# Side-chain requirements at a nanobody–chaperone interface

The starting design was a 116-residue nanobody that sat against a PqqD family peptide chaperone of the HPr-rel-A system, from Betaproteobacteria, using all three of its complementarity-determining regions (CDRs). All structures and binding effects described here were computed, and none was measured.

Target sequence: MPIPPDLMPRRAADLEIRDVPEGFVVYDPARDRLHVLNGSATFVLECCDGATRVDELPALLAAAFRLDANPVAEVDACLERLMTEGLLVDAGASART

Starting nanobody: EVKLVESGGGLVQPGGSLRLSCAASGSISSYFMMGWYRQTPGKQRDLVADISRSGSTSYGDSVKGRFTISRDNTKNTVYLQMNSLKPEDTAVYYCYGAPDFWDSYWGQGTQVTVSS

Backbone model:
């Protein structure tokens, strides 16, 4: 399921986030779930501010993590997982086409 | 599932050298990041060195110029060459691998002790 390239996701409200050396520990009180994000998932979550398009993320990741090619597939998979777990939401809240 | 196994730890005098190895049970060539962290009792793990899948390296400030990370994708192994060791380098050293933008794998750790 491809994520729309012009989607601008944002962090879900009320998450409890703690910095650890390898990334974030995120507690989601609404679902009573704890997540341990690696460095790249943490960076994706941080970039998703409701004003950054999904298609901008691969270049941002490549620069931040010193990659020689844009990690498009990896970003897409990470975004799908973050949305499935409820850590990112659609800023426009569009549920249907 | 990938397993990471560290080796090469031990007791060494200040100024000495050790080479740590981290053998992976599967291919590491596509791993987004491989690296080494260390931990002393009562503290969080600290980044020692990492190497991206593009071969770009970074180092913690306290080890720059003394430690060198490298990888051999044909042997699925990451190395940490530690020179000019100091007592403050004493820690458990953990191999770390991130194959993608979600999963992380850690080794069980190898003790390095630098003591006169």
């Amino acid at each position: 399921m491809p994520i729309p390239p012009d989607l601008m996701p944002r962090r879900a409200a009320d998450l409890e986030i703690r910095d650890v050396p390898e990334g974030f520990v995120v507690y989601d009180p609404a679902r009573d779930r704890l997540h341990v994000l690696n460095g790249s998932a943490t960076f994706v979550l941080e970039c998703c501010d409701g004003a950054t398009r999904v298609d901008e993320l691969p270049a941002l990741l490549a620069a931040a993590f010193r990659l020689d090619a844009n990690p498009v597939a990896e970003v897409d998979a990470c975004l799908e997982r973050l949305m499935t777990e409820g850590l990112l939401v659609d800023a426009g809240a569009s549920a249907r086409t | 599932e990938v397993k990471l196994v560290e080796s090469g730890g031990g007791l060494v005098q200040p100024g000495g050298s050790l080479r740590l190895s981290c053998a992976a049970s599967g291919s590491i060539s596509s791993y987004f990041m491989m690296g080494w962290y260390r931990q002393t009792p009562g503290k969080q793990r600290d980044l020692v060195a990492d190497i991206s899948r593009s071969g770009s390296t970074s180092y913690g400030d306290s080890v720059k110029g003394r430690f060198t990370i490298s990888r051999d994708n044909t042997k699925n192994t990451v190395y940490l060459q530690m020179n000019s060791l100091k007592p403050e380098d004493t820690a458990v050293y953990y191999c770390y691998g991130a194959p993608d933008f979600w999963d992380s794998y850690w080794g069980q750790g190898t003790q390095v002790t630098v003591s006169s």

Residues are numbered sequentially along each chain, not by an antibody scheme. CDR3 laid F101 and W102 against the target's helices and made backbone hydrogen bonds to target N38. CDR2 followed the target's R66–D68 loop and formed salt bridges from D50 to target R66 and from R53 to target E74. Each step was compared with the working design, the best found up to that point, which was initially the starting nanobody.

## CDR3 and the neighbouring loops

The first step changed W to N at position 102. The tryptophan had rested against target L37, R81, L82 and E85, with its backbone bonded to N38. In the model, the substitution appeared to leave the binder worse at binding, and no reliable pose emerged. A small polar amide probably could not cover the surface that the indole had buried.

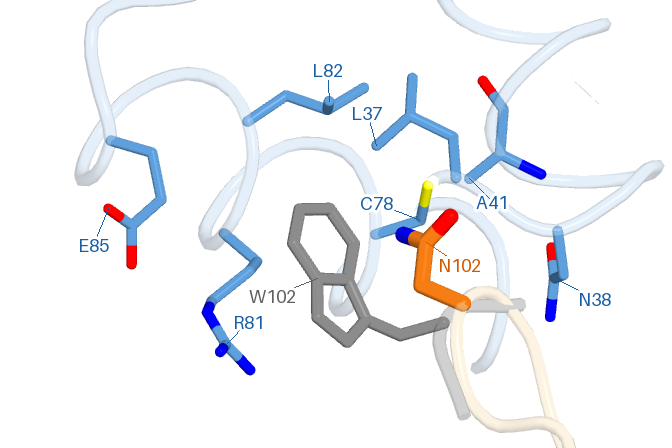
W to N at position 102, overlaid on the earlier pose near target L37, R81 and L82, with the old side chain gray, the new one orange and target residues blue. Each close-up shows one of several predicted models, with close polar atoms joined by dashes; a bond that most other predictions lack is treated as absent in the text.

Next came S to A at position 54, where the serine had touched target L67 and D68 and hydrogen-bonded to both the side chain and backbone of D68. With alanine in place, predicted binding was about the same. Alanine only grazed D68, suggesting that those bonds contributed little net energy. The substitution was not kept.

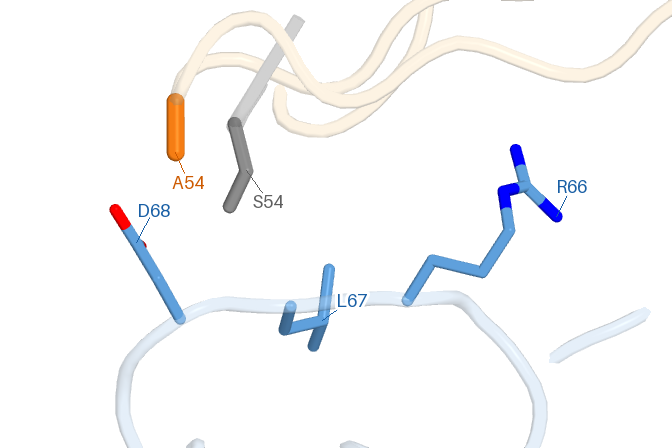
S to A at position 54, beside target L67 and D68.

The third step combined D to L at position 100, F to V at 101 and D to Y at 103. Both aspartates had made backbone bonds to target N38, while F101 had contacted S40, L61, P71, E74, V75 and C78. Carrying these, the binder formed a far weaker predicted interaction and had no dependable pose. Valine may have underfilled the phenylalanine's site, but the three effects could not be separated.

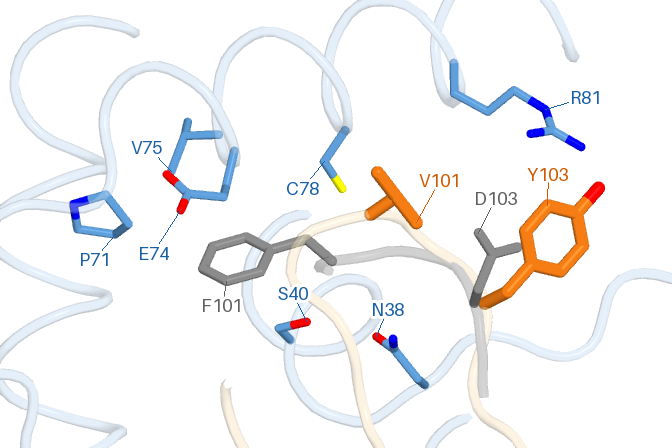
F to V at position 101 and D to Y at 103, overlaid on the earlier pose near target N38, V75 and C78.

In CDR1, M to L at position 33 replaced a residue that only brushed target F65 and R66. This appeared to worsen modelled binding, and the pose became uncertain. Such light contacts did not explain the loss, although branched leucine may have fitted the binder's own loop less well than flexible methionine.

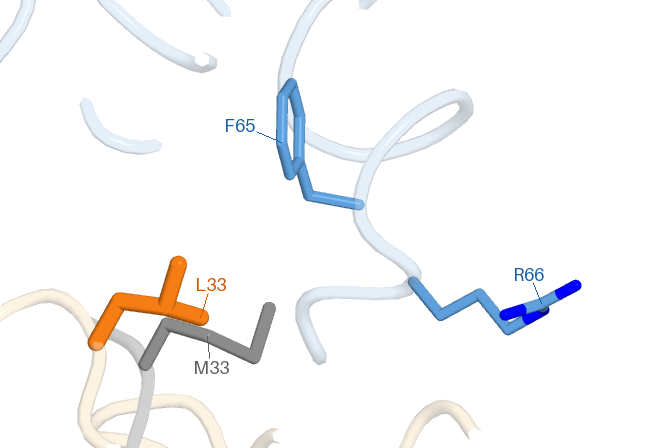
M to L at position 33, near target F65 and R66.

The fifth step, W to E at position 102, again replaced the indole lying on target L37, R81, L82 and E85. With glutamate there, binding was predicted to be far worse, with no trustworthy pose. Although R81 offered a potential charge partner, a carboxylate was probably ill suited to two leucines and the acidic E85.

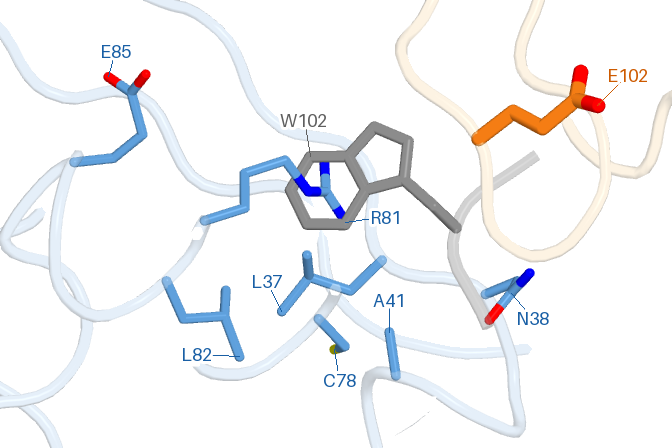
W to E at position 102, among target L37, R81, L82 and E85.

## CDR2 and the target's R66 loop

The sixth step made R to T at position 53, S to Y at 54 and D to G at 100. The original residues had bonded to target E74, D68 and N38, respectively. The variant's computed interaction roughly matched that of the working design, but in a different pose, and it was not retained. T53 had no stable partner, Y54 lightly met target P21 and E22, and G100 grazed V36. Because the binder had moved, the tie did not show that the old bonds were dispensable in the original pose.

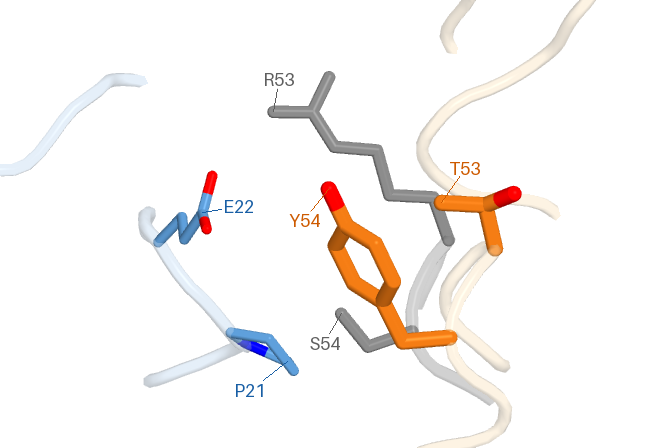
S to Y at position 54 and R to T at 53, with the old binder overlaid on the new pose near target P21 and E22.

S to V at position 56 replaced a serine that lay against target R66 and hydrogen-bonded to it through both backbone and side chain. In the model, this left binding essentially unchanged. Valine still leaned on R66 without either bond, so the hydroxyl seemed unnecessary. The working design stayed as it was.

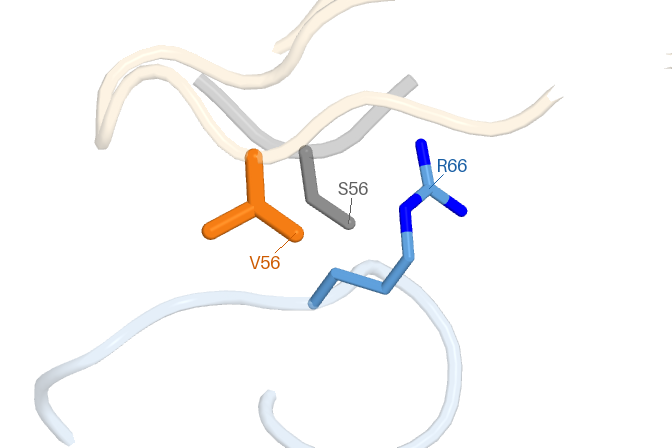
S to V at position 56, beside target R66.

The eighth step brought D to Y at position 50, S to N at 54 and W to G at 102, altering the salt bridge to target R66, the bonds to D68 and the cover over L37 and L82. With all three in place, predicted binding was far worse and no pose was convincing. Removing the indole was a plausible contributor, given the single substitutions there, though the loss of charge at 50 may also have mattered.

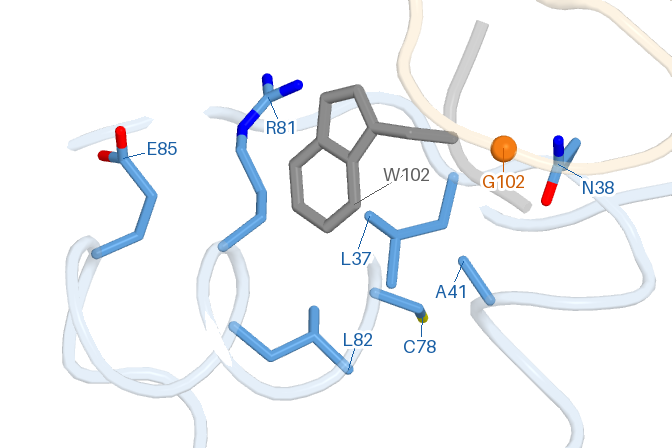
W to G at position 102, near target L37, R81 and L82.

The ninth step joined M to L at position 33 with S to T at 52 and S to D at 104. S52 had bonded to the backbone of target R66, while M33 had lightly touched F65 and R66, and S104 had skimmed N38. The computed interaction was far weaker, without a settled pose. Since L33 alone had been less damaging, one or both of the other substitutions probably added to the loss.

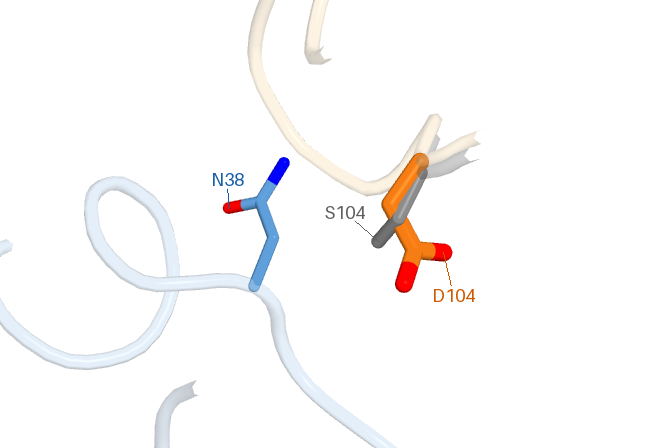
S to D at position 104, overlaid on the earlier pose beside target N38.

## The aromatic positions

The tenth step made S to W at position 58, F to W at 101 and W to D at 102. S58 had just reached target R66, and the two aromatics had covered the helical surface around V75, C78 and L82. The set appeared to worsen modelled binding and gave no reliable pose. Extra bulk at 58 and 101 seemingly did not compensate for a small acid at 102, though no effect was isolated.

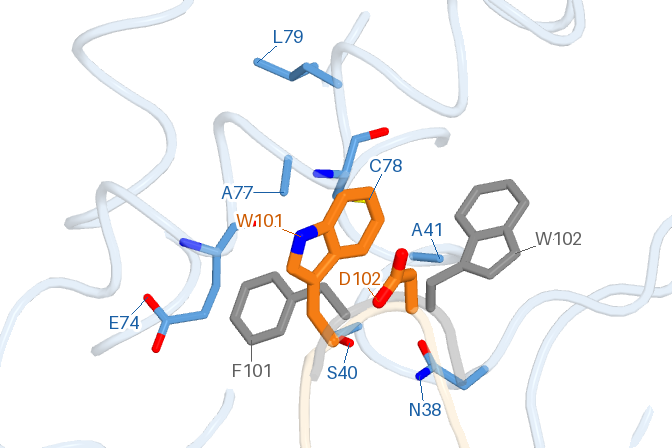
F to W at position 101 and W to D at 102, overlaid on the earlier pose near target S40, E74 and C78.

Y to F at position 31, S to T at 52 and P to N at 99 followed. Of the old residues, only S52 had a steady contact, with the backbone of target R66. With these in place, binding was predicted to be far worse and the pose was unresolved. Threonine's extra methyl may have crowded the bond, or losing proline may have loosened CDR3.

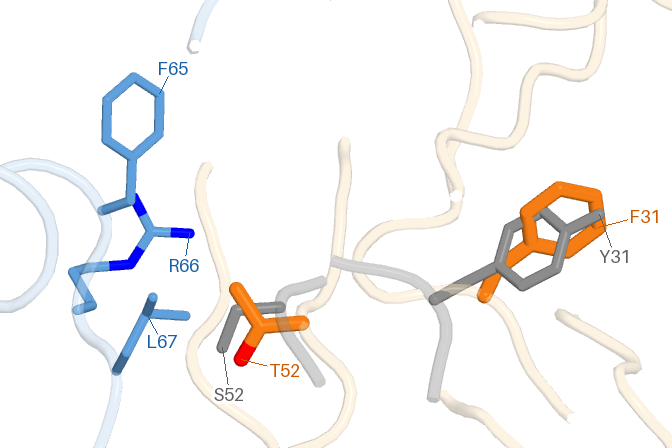
S to T at position 52 and Y to F at 31, overlaid on the earlier pose near target F65, R66 and L67.

F to W at position 32 enlarged a ring nestled against target S40, F65 and L67. Carrying it, the binder formed a weaker predicted interaction. Tryptophan only skimmed S40 and L67, and the hydrogen bonds from S54 to the target's D68 backbone and from S56 to R66 were lost. The larger ring probably pushed CDR2 out of position.

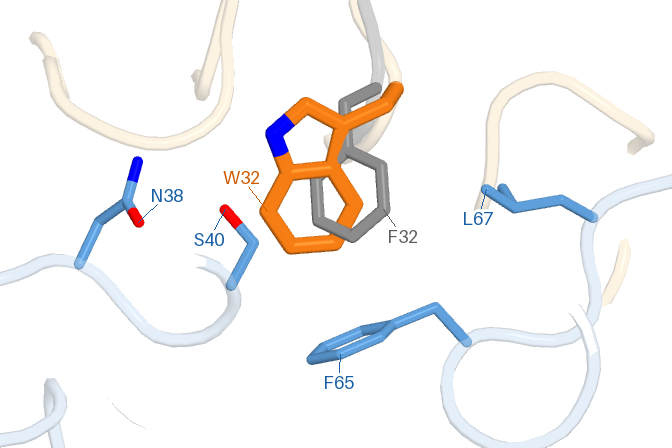
F to W at position 32, near target S40, F65 and L67.

## Position 56 and its surroundings

S to G at position 56 removed the side chain that had touched and bonded to target R66. In the model, this appeared to improve binding, and the variant became the working design. Glycine hardly touched R66, but the binder's framework residue Y37 gained contact with target P21. As valine had been neutral, the benefit probably came from glycine's backbone freedom or small size rather than from losing the hydroxyl.

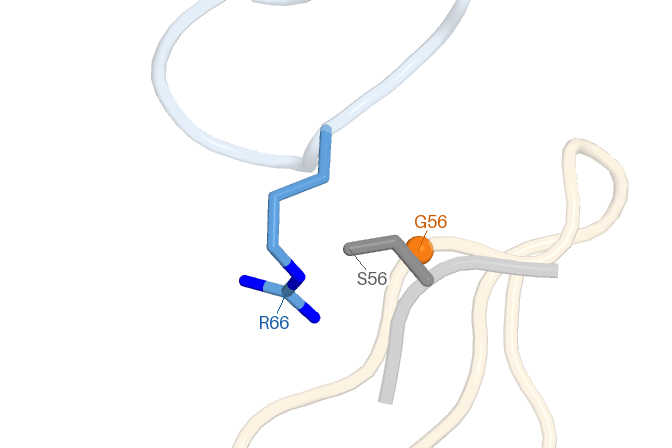
S to G at position 56, beside target R66.

The next step made R to K at position 53, G to L at 56 and D to E at 103, at residues that had respectively paired with target E74, grazed R66 and made a backbone bond to N38. Predicted binding was far worse, with no credible pose. Both charges had been conserved, which pointed to side-chain shape or the loss of glycine, without singling out either.

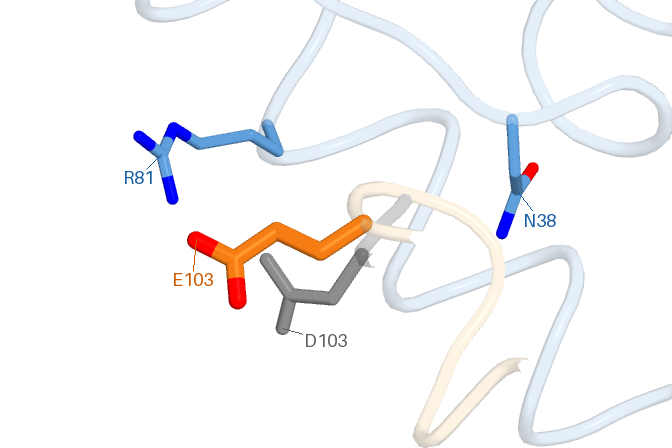
D to E at position 103, near target N38 and R81.

S to Y at position 52, G to E at 56 and D to Y at 103 then altered two light or hydrogen-bonded contacts with target R66 and a backbone bond to N38. The computed interaction was far weaker, and the pose changed. Y52 lay on target V20 and P21, E56 brushed P21, and Y103 brushed R81. The larger side chains may not have fitted the original arrangement.

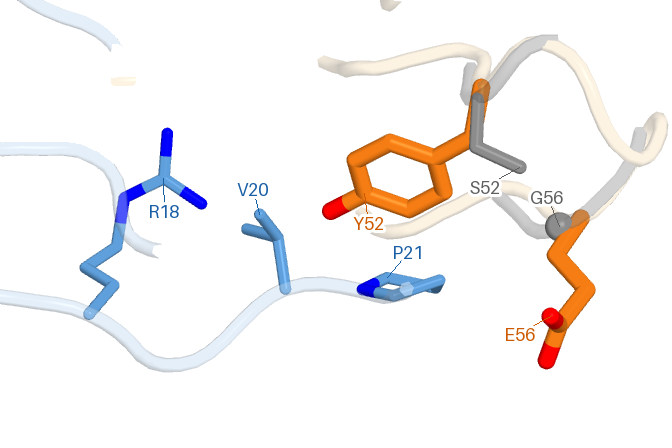
S to Y at position 52 and G to E at 56, with the old binder overlaid on the new pose near target V20 and P21.

## The N38 loop and adjoining helices

A to D at position 98 changed a CDR3 residue that had scarcely reached target N38. This appeared to improve modelled binding, and D98 joined G56 in the working design. The aspartate sat against N38, while in the binder's framework Y37 bonded to the backbone of target P21, Q44 met P21 and R45 met E22. A longer polar side chain plausibly suited the asparagine and helped to seat the framework.

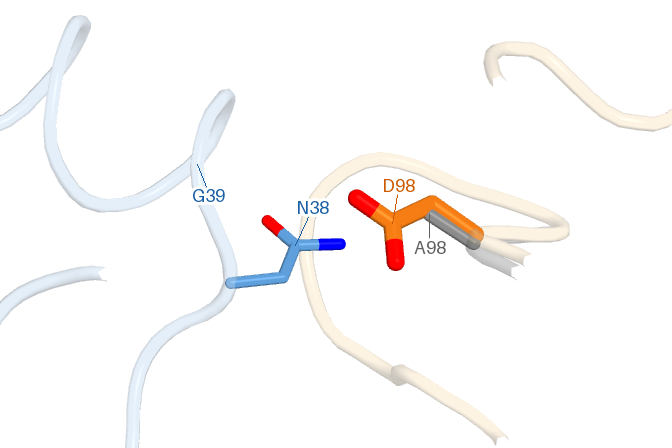
A to D at position 98, near target N38 and G39.

The seventeenth step combined F to I at position 32, S to Y at 58 and F to I at 101. F32 had touched target S40, F65 and L67, S58 had grazed R66, and F101 had occupied the site around L61, V75 and C78. With these in place, predicted binding improved, and all three were kept. I32 rested on L67, Y58 still only grazed R66, and I101 retained most of its partners, exchanging P71 for A41. Binder S54 lost its bond to the D68 side chain, and W102 lost contact with E85. Compact hydrophobic residues may have fitted more closely, but no one substitution could be credited.

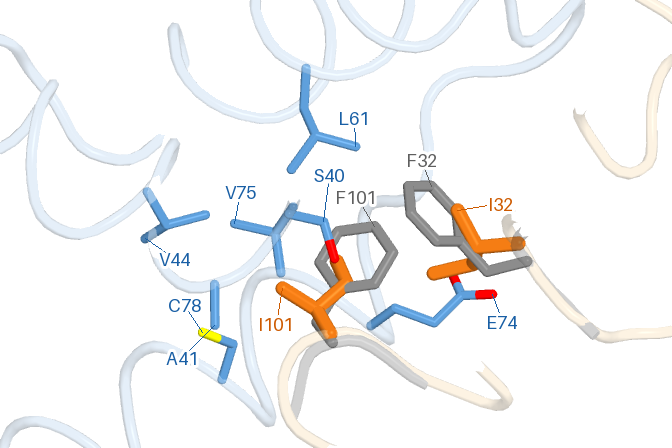
F to I at positions 101 and 32, with target S40, A41, L61, V75 and C78.

## The interface as a whole

The best design carried I32, G56, Y58, D98 and I101. It was predicted to bind far better than the starting nanobody, with a confidently modelled interface.

Final nanobody: EVKLVESGGGLVQPGGSLRLSCAASGSISSYIMMGWYRQTPGKQRDLVADISRSGGTYYGDSVKGRFTISRDNTKNTVYLQMNSLKPEDTAVYYCYGDPDIWDSYWGQGTQVTVSS

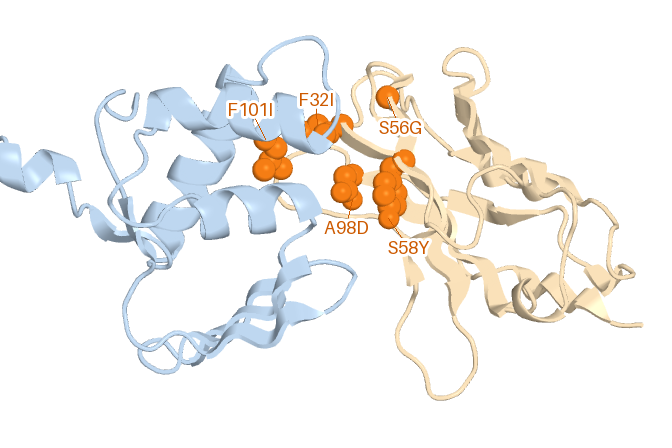
The final complex, with the target pale blue, the binder pale orange and side chains that differ from the start shown as orange spheres.

The predictions favored a hydrophobic pair in CDR3: tryptophan at 102 over target L37, R81 and L82, and isoleucine or phenylalanine at 101 against L61, V75 and C78. Around these, the backbones of binder residues 100, 102 and 103 held target N38, supported by aspartate at 98. In CDR1, the models favored methionine at 33 and a hydrophobic residue smaller than tryptophan at 32.

Along the target's R66 loop, they favored glycine at 56, whose backbone bonded to R66 in the final model, while S54 tolerated alanine. The best design also kept S52 and the salt bridges from D50 and R53, although these were never tested singly, and its framework residues Y37, Q44 and R45 engaged target P21 and E22.

The predictions argued most clearly against polar or acidic replacements at 102, leucine at 33 and tryptophan at 32. Every variant altering S52 or D103 also fared far worse, but always alongside other substitutions, so the case for preserving those two was less certain.